Q: What is the target, and where does the binder sit?

A: It is subunit E of a V-type ATP synthase from Spirochaetales, possibly just one domain. The site is mostly helical and largely hydrophobic, with some charged residues.

Q: The target sequence is MNELRSTEILDKEIQADARKKAERILVSAKAECESVLNSVPARIEQAKKERISKYDEKIAAFENDQKAAVPLEKERFLVSFIQESINKAIDEYVESLTEEEKLSLVLKQLTKYEKNLKSGKVRAFVYGFDTALVKKALEKRLELVSCEKTEFNKLIVEKSCGNSCKKGIILETEDRSVRCRLTFSELFSQIQDTYRKELYDALFGGRLEK

The starting design, a 69-residue minibinder, is KKKKKKKKLKKLKKMAKKAAKEVREMRRRMRRRGDGDRDGDRDRRRLRRAMVPAAVAFILYRLNKQQMD

How do they meet?

A: Mainly through the binder's second helix, with help from its first. All structures and outcomes here are computed predictions, untested by experiment. Each variant edits the baseline, the best design so far, and is compared with it.

Q: What comes of threonine in place of Val52 and phenylalanine in place of Leu60?

A: The calculation strongly disfavors the pair. The original second-helix residues rest against target Ser85 and Tyr93, respectively. The variant cannot be placed reliably, so its contacts offer no explanation.

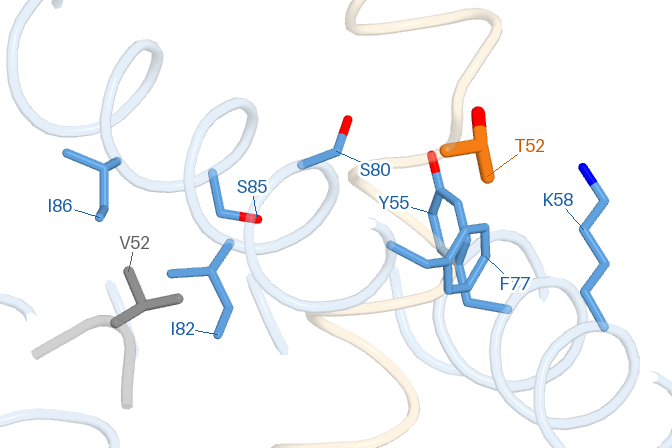
Threonine in place of Val52, overlaid on the earlier pose near target Ile82 and Ser85, with the old side chain gray, the new orange and target residues blue. Here and below, any dashes link polar atoms that lie close in one sampled model; the text goes by what most predictions agree on, which may be fewer bonds.

Q: And proline in place of Leu12, with asparagine in place of Gln66?

A: A much weaker binder is expected, with no dependable pose. Leu12 has no lasting target contact, and Gln66 only grazes target Lys108, Leu187, Gln190 and Ile191. Proline may disrupt the first helix, though neither edit is isolated.

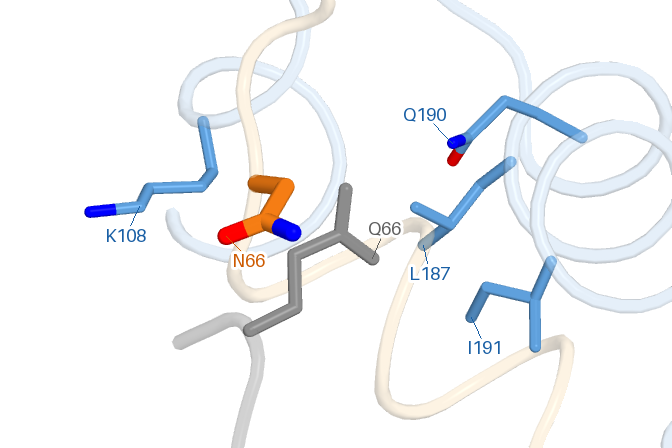
Asparagine in place of Gln66, overlaid on the earlier pose near target Lys108, Leu187 and Ile191.

Q: What about lysine in place of Leu12 and aspartate in place of Arg62?

A: This is heavily disfavored, and its position is uncertain. Arg62 lies against target Tyr195 and forms a salt bridge with Glu198. Aspartate could repel that glutamate, but losing Leu12 may also matter.

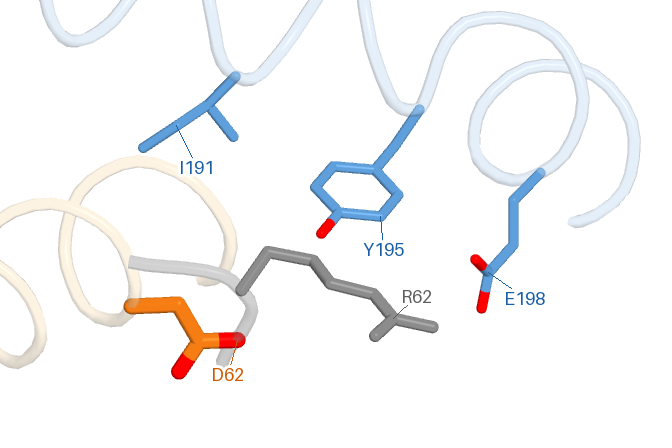
Aspartate in place of Arg62, overlaid on the earlier pose near target Tyr195 and Glu198.

Q: How about glutamate in place of Lys6 and tyrosine in place of Gln66?

A: The calculation favors this variant, which becomes the baseline. Position 6 stays off the interface. Where glutamine made glancing contact, Tyr66 packs against target Leu105, Lys108, Leu187 and Ile191, with a backbone hydrogen bond to Lys108. The ring plausibly covers this hydrophobic patch better, although the pose also shifts.

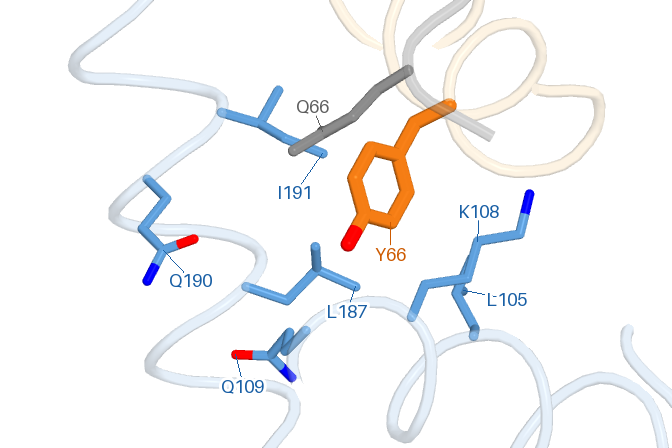
Tyrosine in place of Gln66, with target Leu105, Lys108, Leu187 and Ile191.

Q: Alanine in place of Val52, and proline in place of Val56?

A: Binding is expected to weaken. Ala52 keeps valine's contact with target Phe81, while Pro56 keeps target Ser85 but loses Ala89. Proline lacks a backbone amide hydrogen and may strain the second helix.

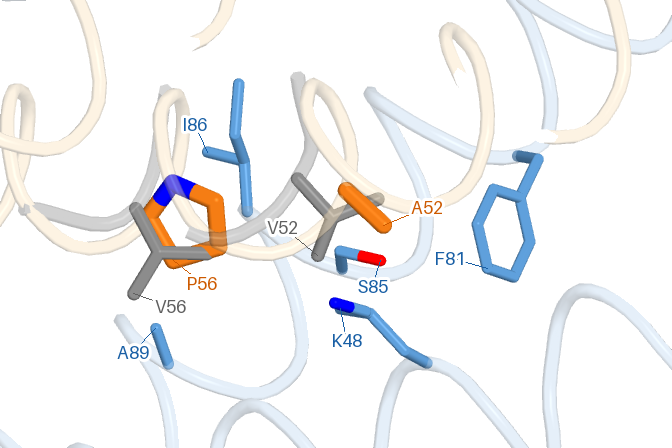
Proline in place of Val56 and alanine in place of Val52 near target Phe81, Ser85 and Ala89, with the old binder overlaid on the new pose.

Q: What does tyrosine in place of Ile59 do?

A: It gives an expected stronger binder and is carried forward. Isoleucine touches target Ile86 and Ile90; tyrosine keeps Ile86 and reaches Gln192 and Leu199, while binder Leu63 picks up Ile90. A long ring with a polar tip seems suited to spanning these target helices.

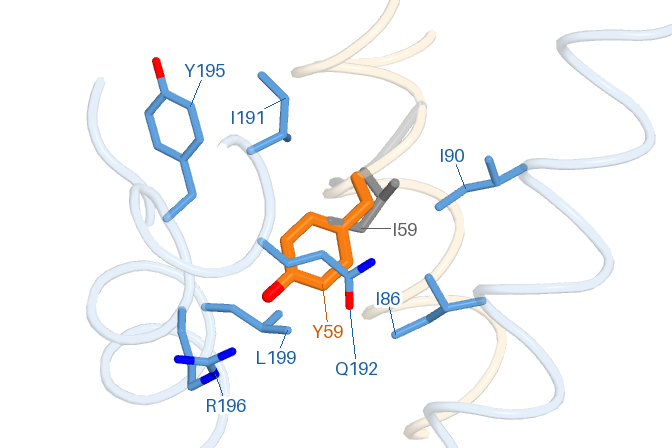
Tyrosine in place of Ile59, with target Ile86, Gln192 and Leu199.

Q: Take methionine in place of Lys8, arginine in place of Lys11 and arginine in place of Gln67.

A: The calculation disfavors them. Positions 8 and 11 remain off the interface. Arg67 keeps glutamine's contacts with target Tyr93 and Leu105, but trades a backbone hydrogen bond to Lys108 for a salt bridge with Glu101. The pose shifts and binder Lys5 loses its own bridge to Glu101, so the new pairing may add little.

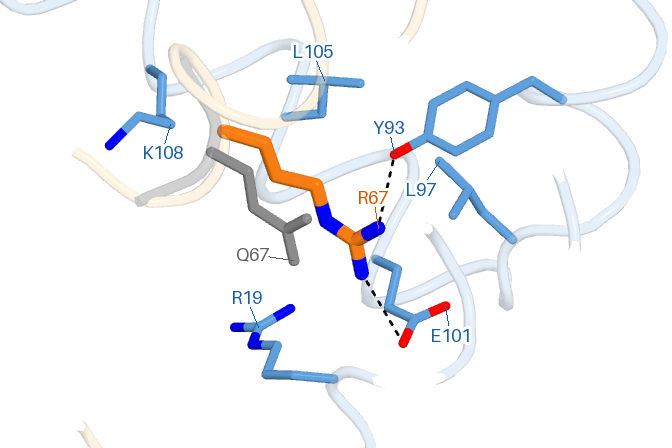
Arginine in place of Gln67 near target Tyr93, Glu101 and Lys108, with the old binder overlaid on the new pose.

Q: And phenylalanine in place of Leu60, alone?

A: That is expected to bind more weakly. Both side chains lean on target Tyr93, so the ring finds no new partner, and the contacts do not explain the decline.

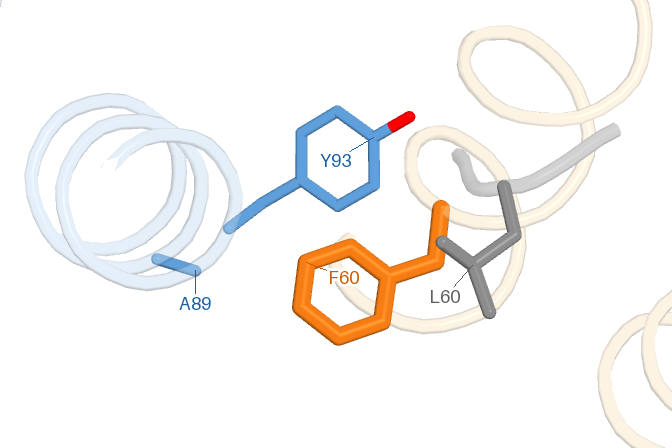
Phenylalanine in place of Leu60, with target Ala89 and Tyr93.

Q: What of alanine in place of Val56, methionine in place of Tyr59 and asparagine in place of Asp69?

A: The set is disfavored. Ala56 loses target Ser85 and only brushes Ala89. Met59 keeps target Ile86 but loses Gln192 and Leu199. Asn69, in the binder's tail, gives up a backbone hydrogen bond to target Lys108. Any of these losses could contribute.

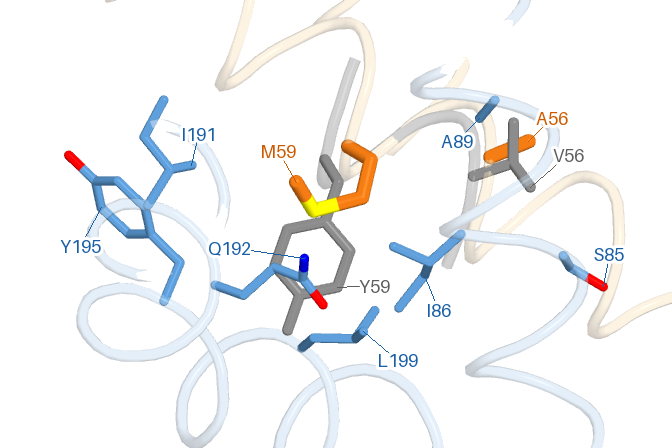
Methionine in place of Tyr59 and alanine in place of Val56, with target Ile86, Ala89 and Leu199.

Q: Methionine in place of Arg62?

A: Weaker binding is expected. Methionine still lies against target Tyr195 but cannot pair with Glu198. The positive charge therefore appears useful, even though binder Arg48 gains a bridge to target Glu63.

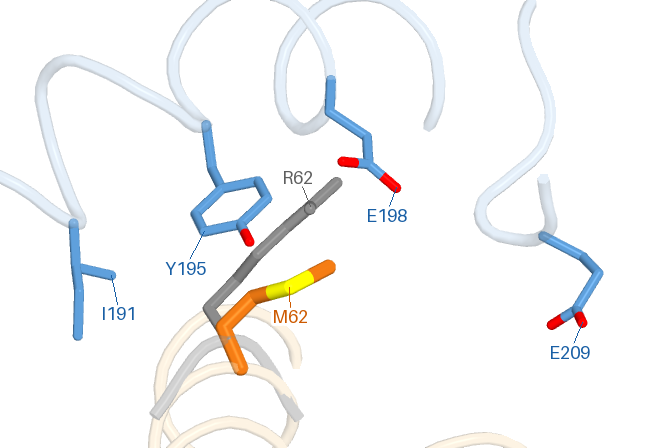
Methionine in place of Arg62, with target Tyr195 and Glu198.

Q: How do arginine in place of Lys11, arginine in place of Asp41 and alanine in place of Arg48 fare?

A: They are favored together, and all enter the baseline. Arg11 has no stable target contact, and Arg41 sits near the like charge of target Lys74. Position 48 keeps target Leu78 and swaps Phe77 for Phe81. A small nonpolar residue may suit that hydrophobic surface, but its share is unknown.

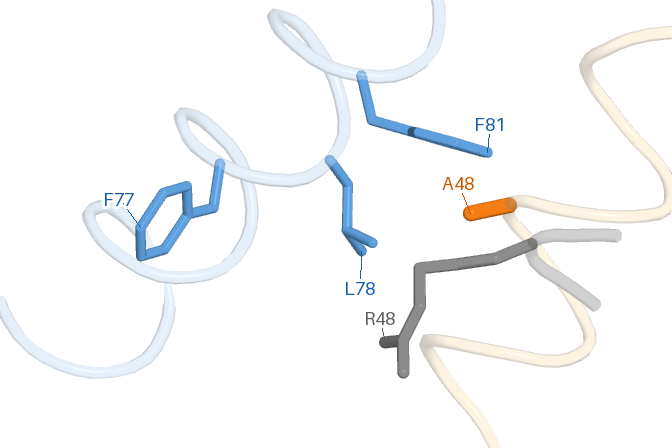
Alanine in place of Arg48, with target Phe77, Leu78 and Phe81.

Q: What about serine in place of Val23 and histidine in place of Arg44?

A: The calculation disfavors this pair. His44 packs against target Lys74, where arginine brought a like charge close. However, Ser23 in the first helix nearly loses valine's contact with target Leu203, and the pose shifts. Lost hydrophobic packing may outweigh any eased repulsion.

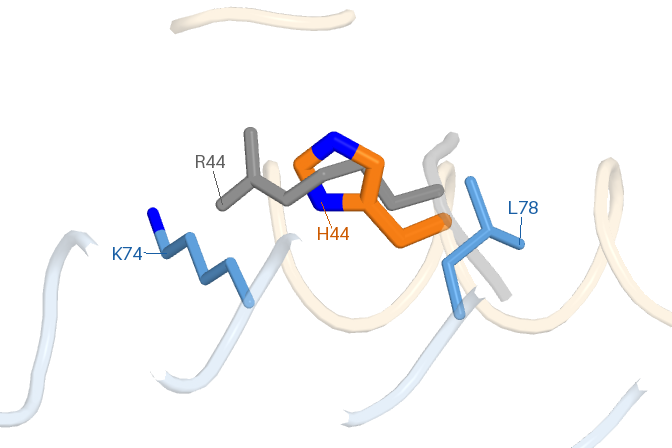
Histidine in place of Arg44, with target Lys74 and Leu78.

Q: Phenylalanine in place of Arg24, isoleucine in place of Val56 and glutamine in place of Tyr59?

A: Far weaker binding is expected, and no reliable pose emerges. In the baseline, Arg24 hydrogen-bonds to the backbone of target Ala202, Val56 meets target Ile86 and Ala89, and Tyr59 spans target Ile86, Phe188, Gln192 and Leu199. Phenylalanine cannot make that side-chain hydrogen bond, and glutamine is less hydrophobic, but the causes cannot be separated.

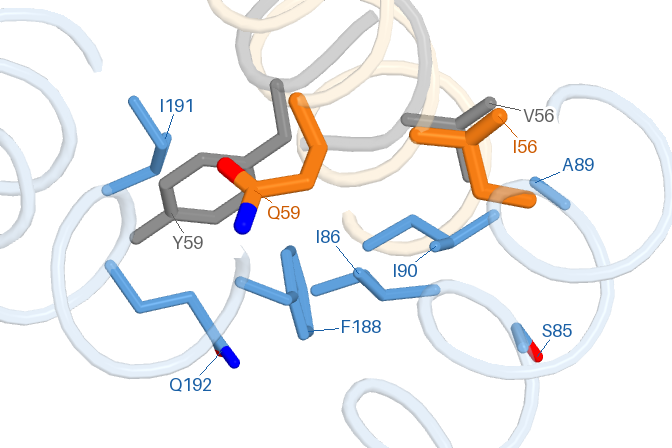
Glutamine in place of Tyr59 and isoleucine in place of Val56, overlaid on the earlier pose near target Ile86, Ala89 and Phe188.

Q: And phenylalanine in place of Arg27, with alanine in place of Val52?

A: A stronger binder is expected, and it becomes the baseline. Phe27 meets target Phe204 as arginine did, now with an aromatic side chain. Ala52 keeps target Phe81 and Ile82 but loses Ser85. Binder Arg44 gains target Pro71 and Glu75, and binder Met51 gains target Leu72. Alanine also appeared in a disfavored pair, so its own benefit is uncertain.

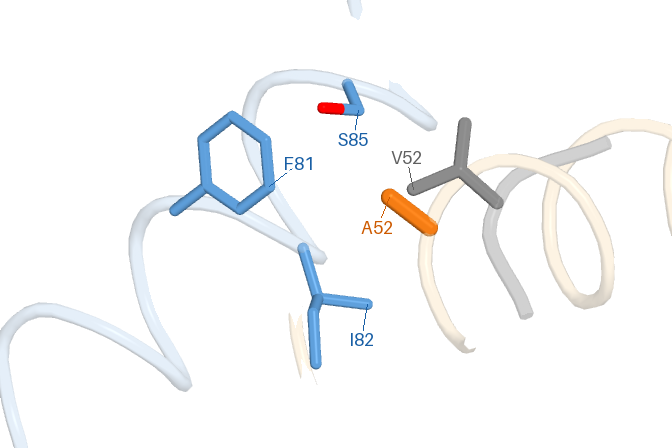
Alanine in place of Val52, with target Phe81, Ile82 and Ser85.

Q: Consider glutamate in place of Lys3, alanine in place of Pro53 and methionine in place of Tyr59.

A: They are sharply disfavored. Positions 3 and 53 stay off the interface. Met59 loses target Leu199 but adds Ile90, Ile191 and Tyr195. The pose shifts and binder Arg44 loses target Pro71 and Glu75, so extra local contacts may come at a cost elsewhere.

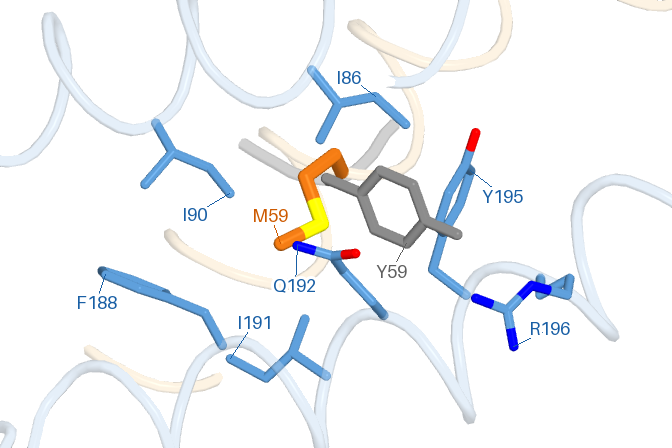
Methionine in place of Tyr59, with target Ile86, Ile90, Ile191 and Tyr195.

Q: What about methionine in place of Lys8 and arginine in place of Gln67, on this baseline?

A: The expected binding is much weaker. Met8 finds no steady partner, and Arg67 again exchanges the backbone hydrogen bond to target Lys108 for a bridge to Glu101. The pose moves, and binder Leu63 again loses target Ile90. Glutamine may seat this end better, but these edits never appear apart.

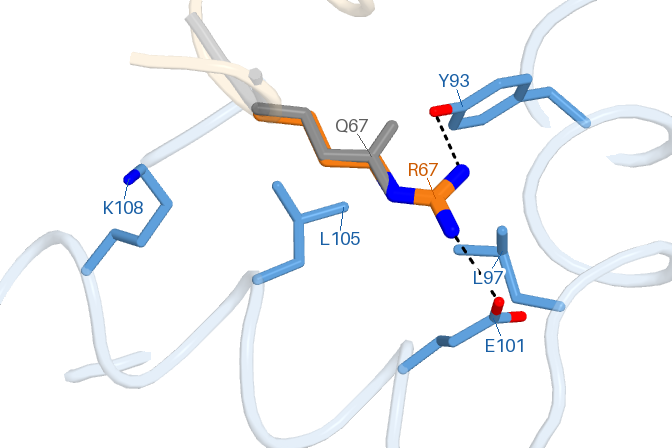
Arginine in place of Gln67 near target Glu101, Leu105 and Lys108, with the old binder overlaid on the new pose.

Q: Isoleucine in place of Val23, glutamate in place of Ala55 and lysine in place of Arg62?

A: The calculation strongly disfavors this variant. Ile23 retains target Leu203, and Lys62 retains target Tyr195 and the Glu198 bridge. Where alanine touched target Ile86, Glu55 also pushes against Ile82 and Leu199. Burying a charge among these hydrophobic residues is the likeliest cost.

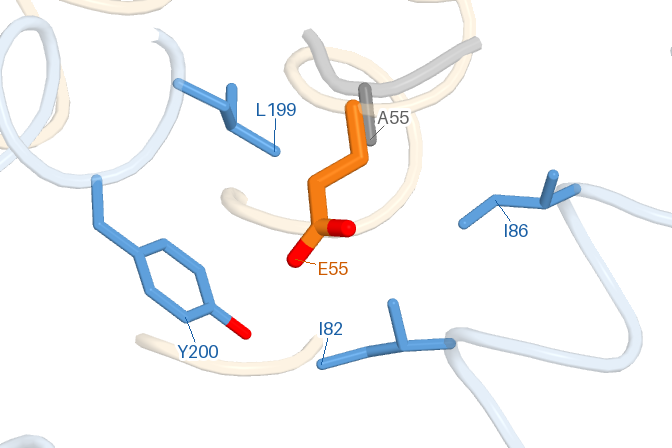
Glutamate in place of Ala55, with target Ile82, Ile86 and Leu199.

Q: Which design comes out best?

A: The one carrying Glu6, Arg11, Phe27, Arg41, Ala48, Ala52, Tyr59 and Tyr66. It is expected to bind far more strongly than the start, and its interface is predicted with confidence.

Its sequence is KKKKKEKKLKRLKKMAKKAAKEVREMFRRMRRRGDGDRDGRRDRRRLARAMAPAAVAFYLYRLNKYQMD

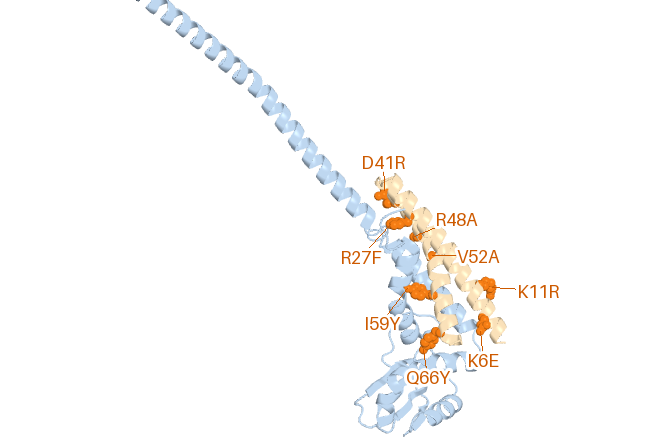
The whole final complex, with the target pale blue, the binder pale orange and side chains differing from the start as orange spheres.

Q: So what does this target want from a binder?

A: The predictions favor a largely nonpolar helical face. Small binder residues at 48, 52 and 55 sit against target Leu78, Phe81, Ile82 and Ile86, with Met51, Val56, Phe58, Leu60 and Leu63 packing alongside. Binder Tyr59 spans target Ile86 to Leu199, and binder Tyr66 covers target Leu105, Leu187 and Ile191. From the first helix, Val23 and Phe27 meet target Leu203 and Phe204.

Among polar contacts, the predictions favor binder Arg62 paired with target Glu198, and keep binder Arg24, Arg44 and Gln67 facing target Ala202, Glu75 and Tyr93, respectively. They argue against replacing Tyr59, removing the charge at 62 or putting phenylalanine at 60. With less certainty, because the edits come in groups, they also disfavor new prolines within the helices, a buried charge at 55, serine at 23 and arginine at 67.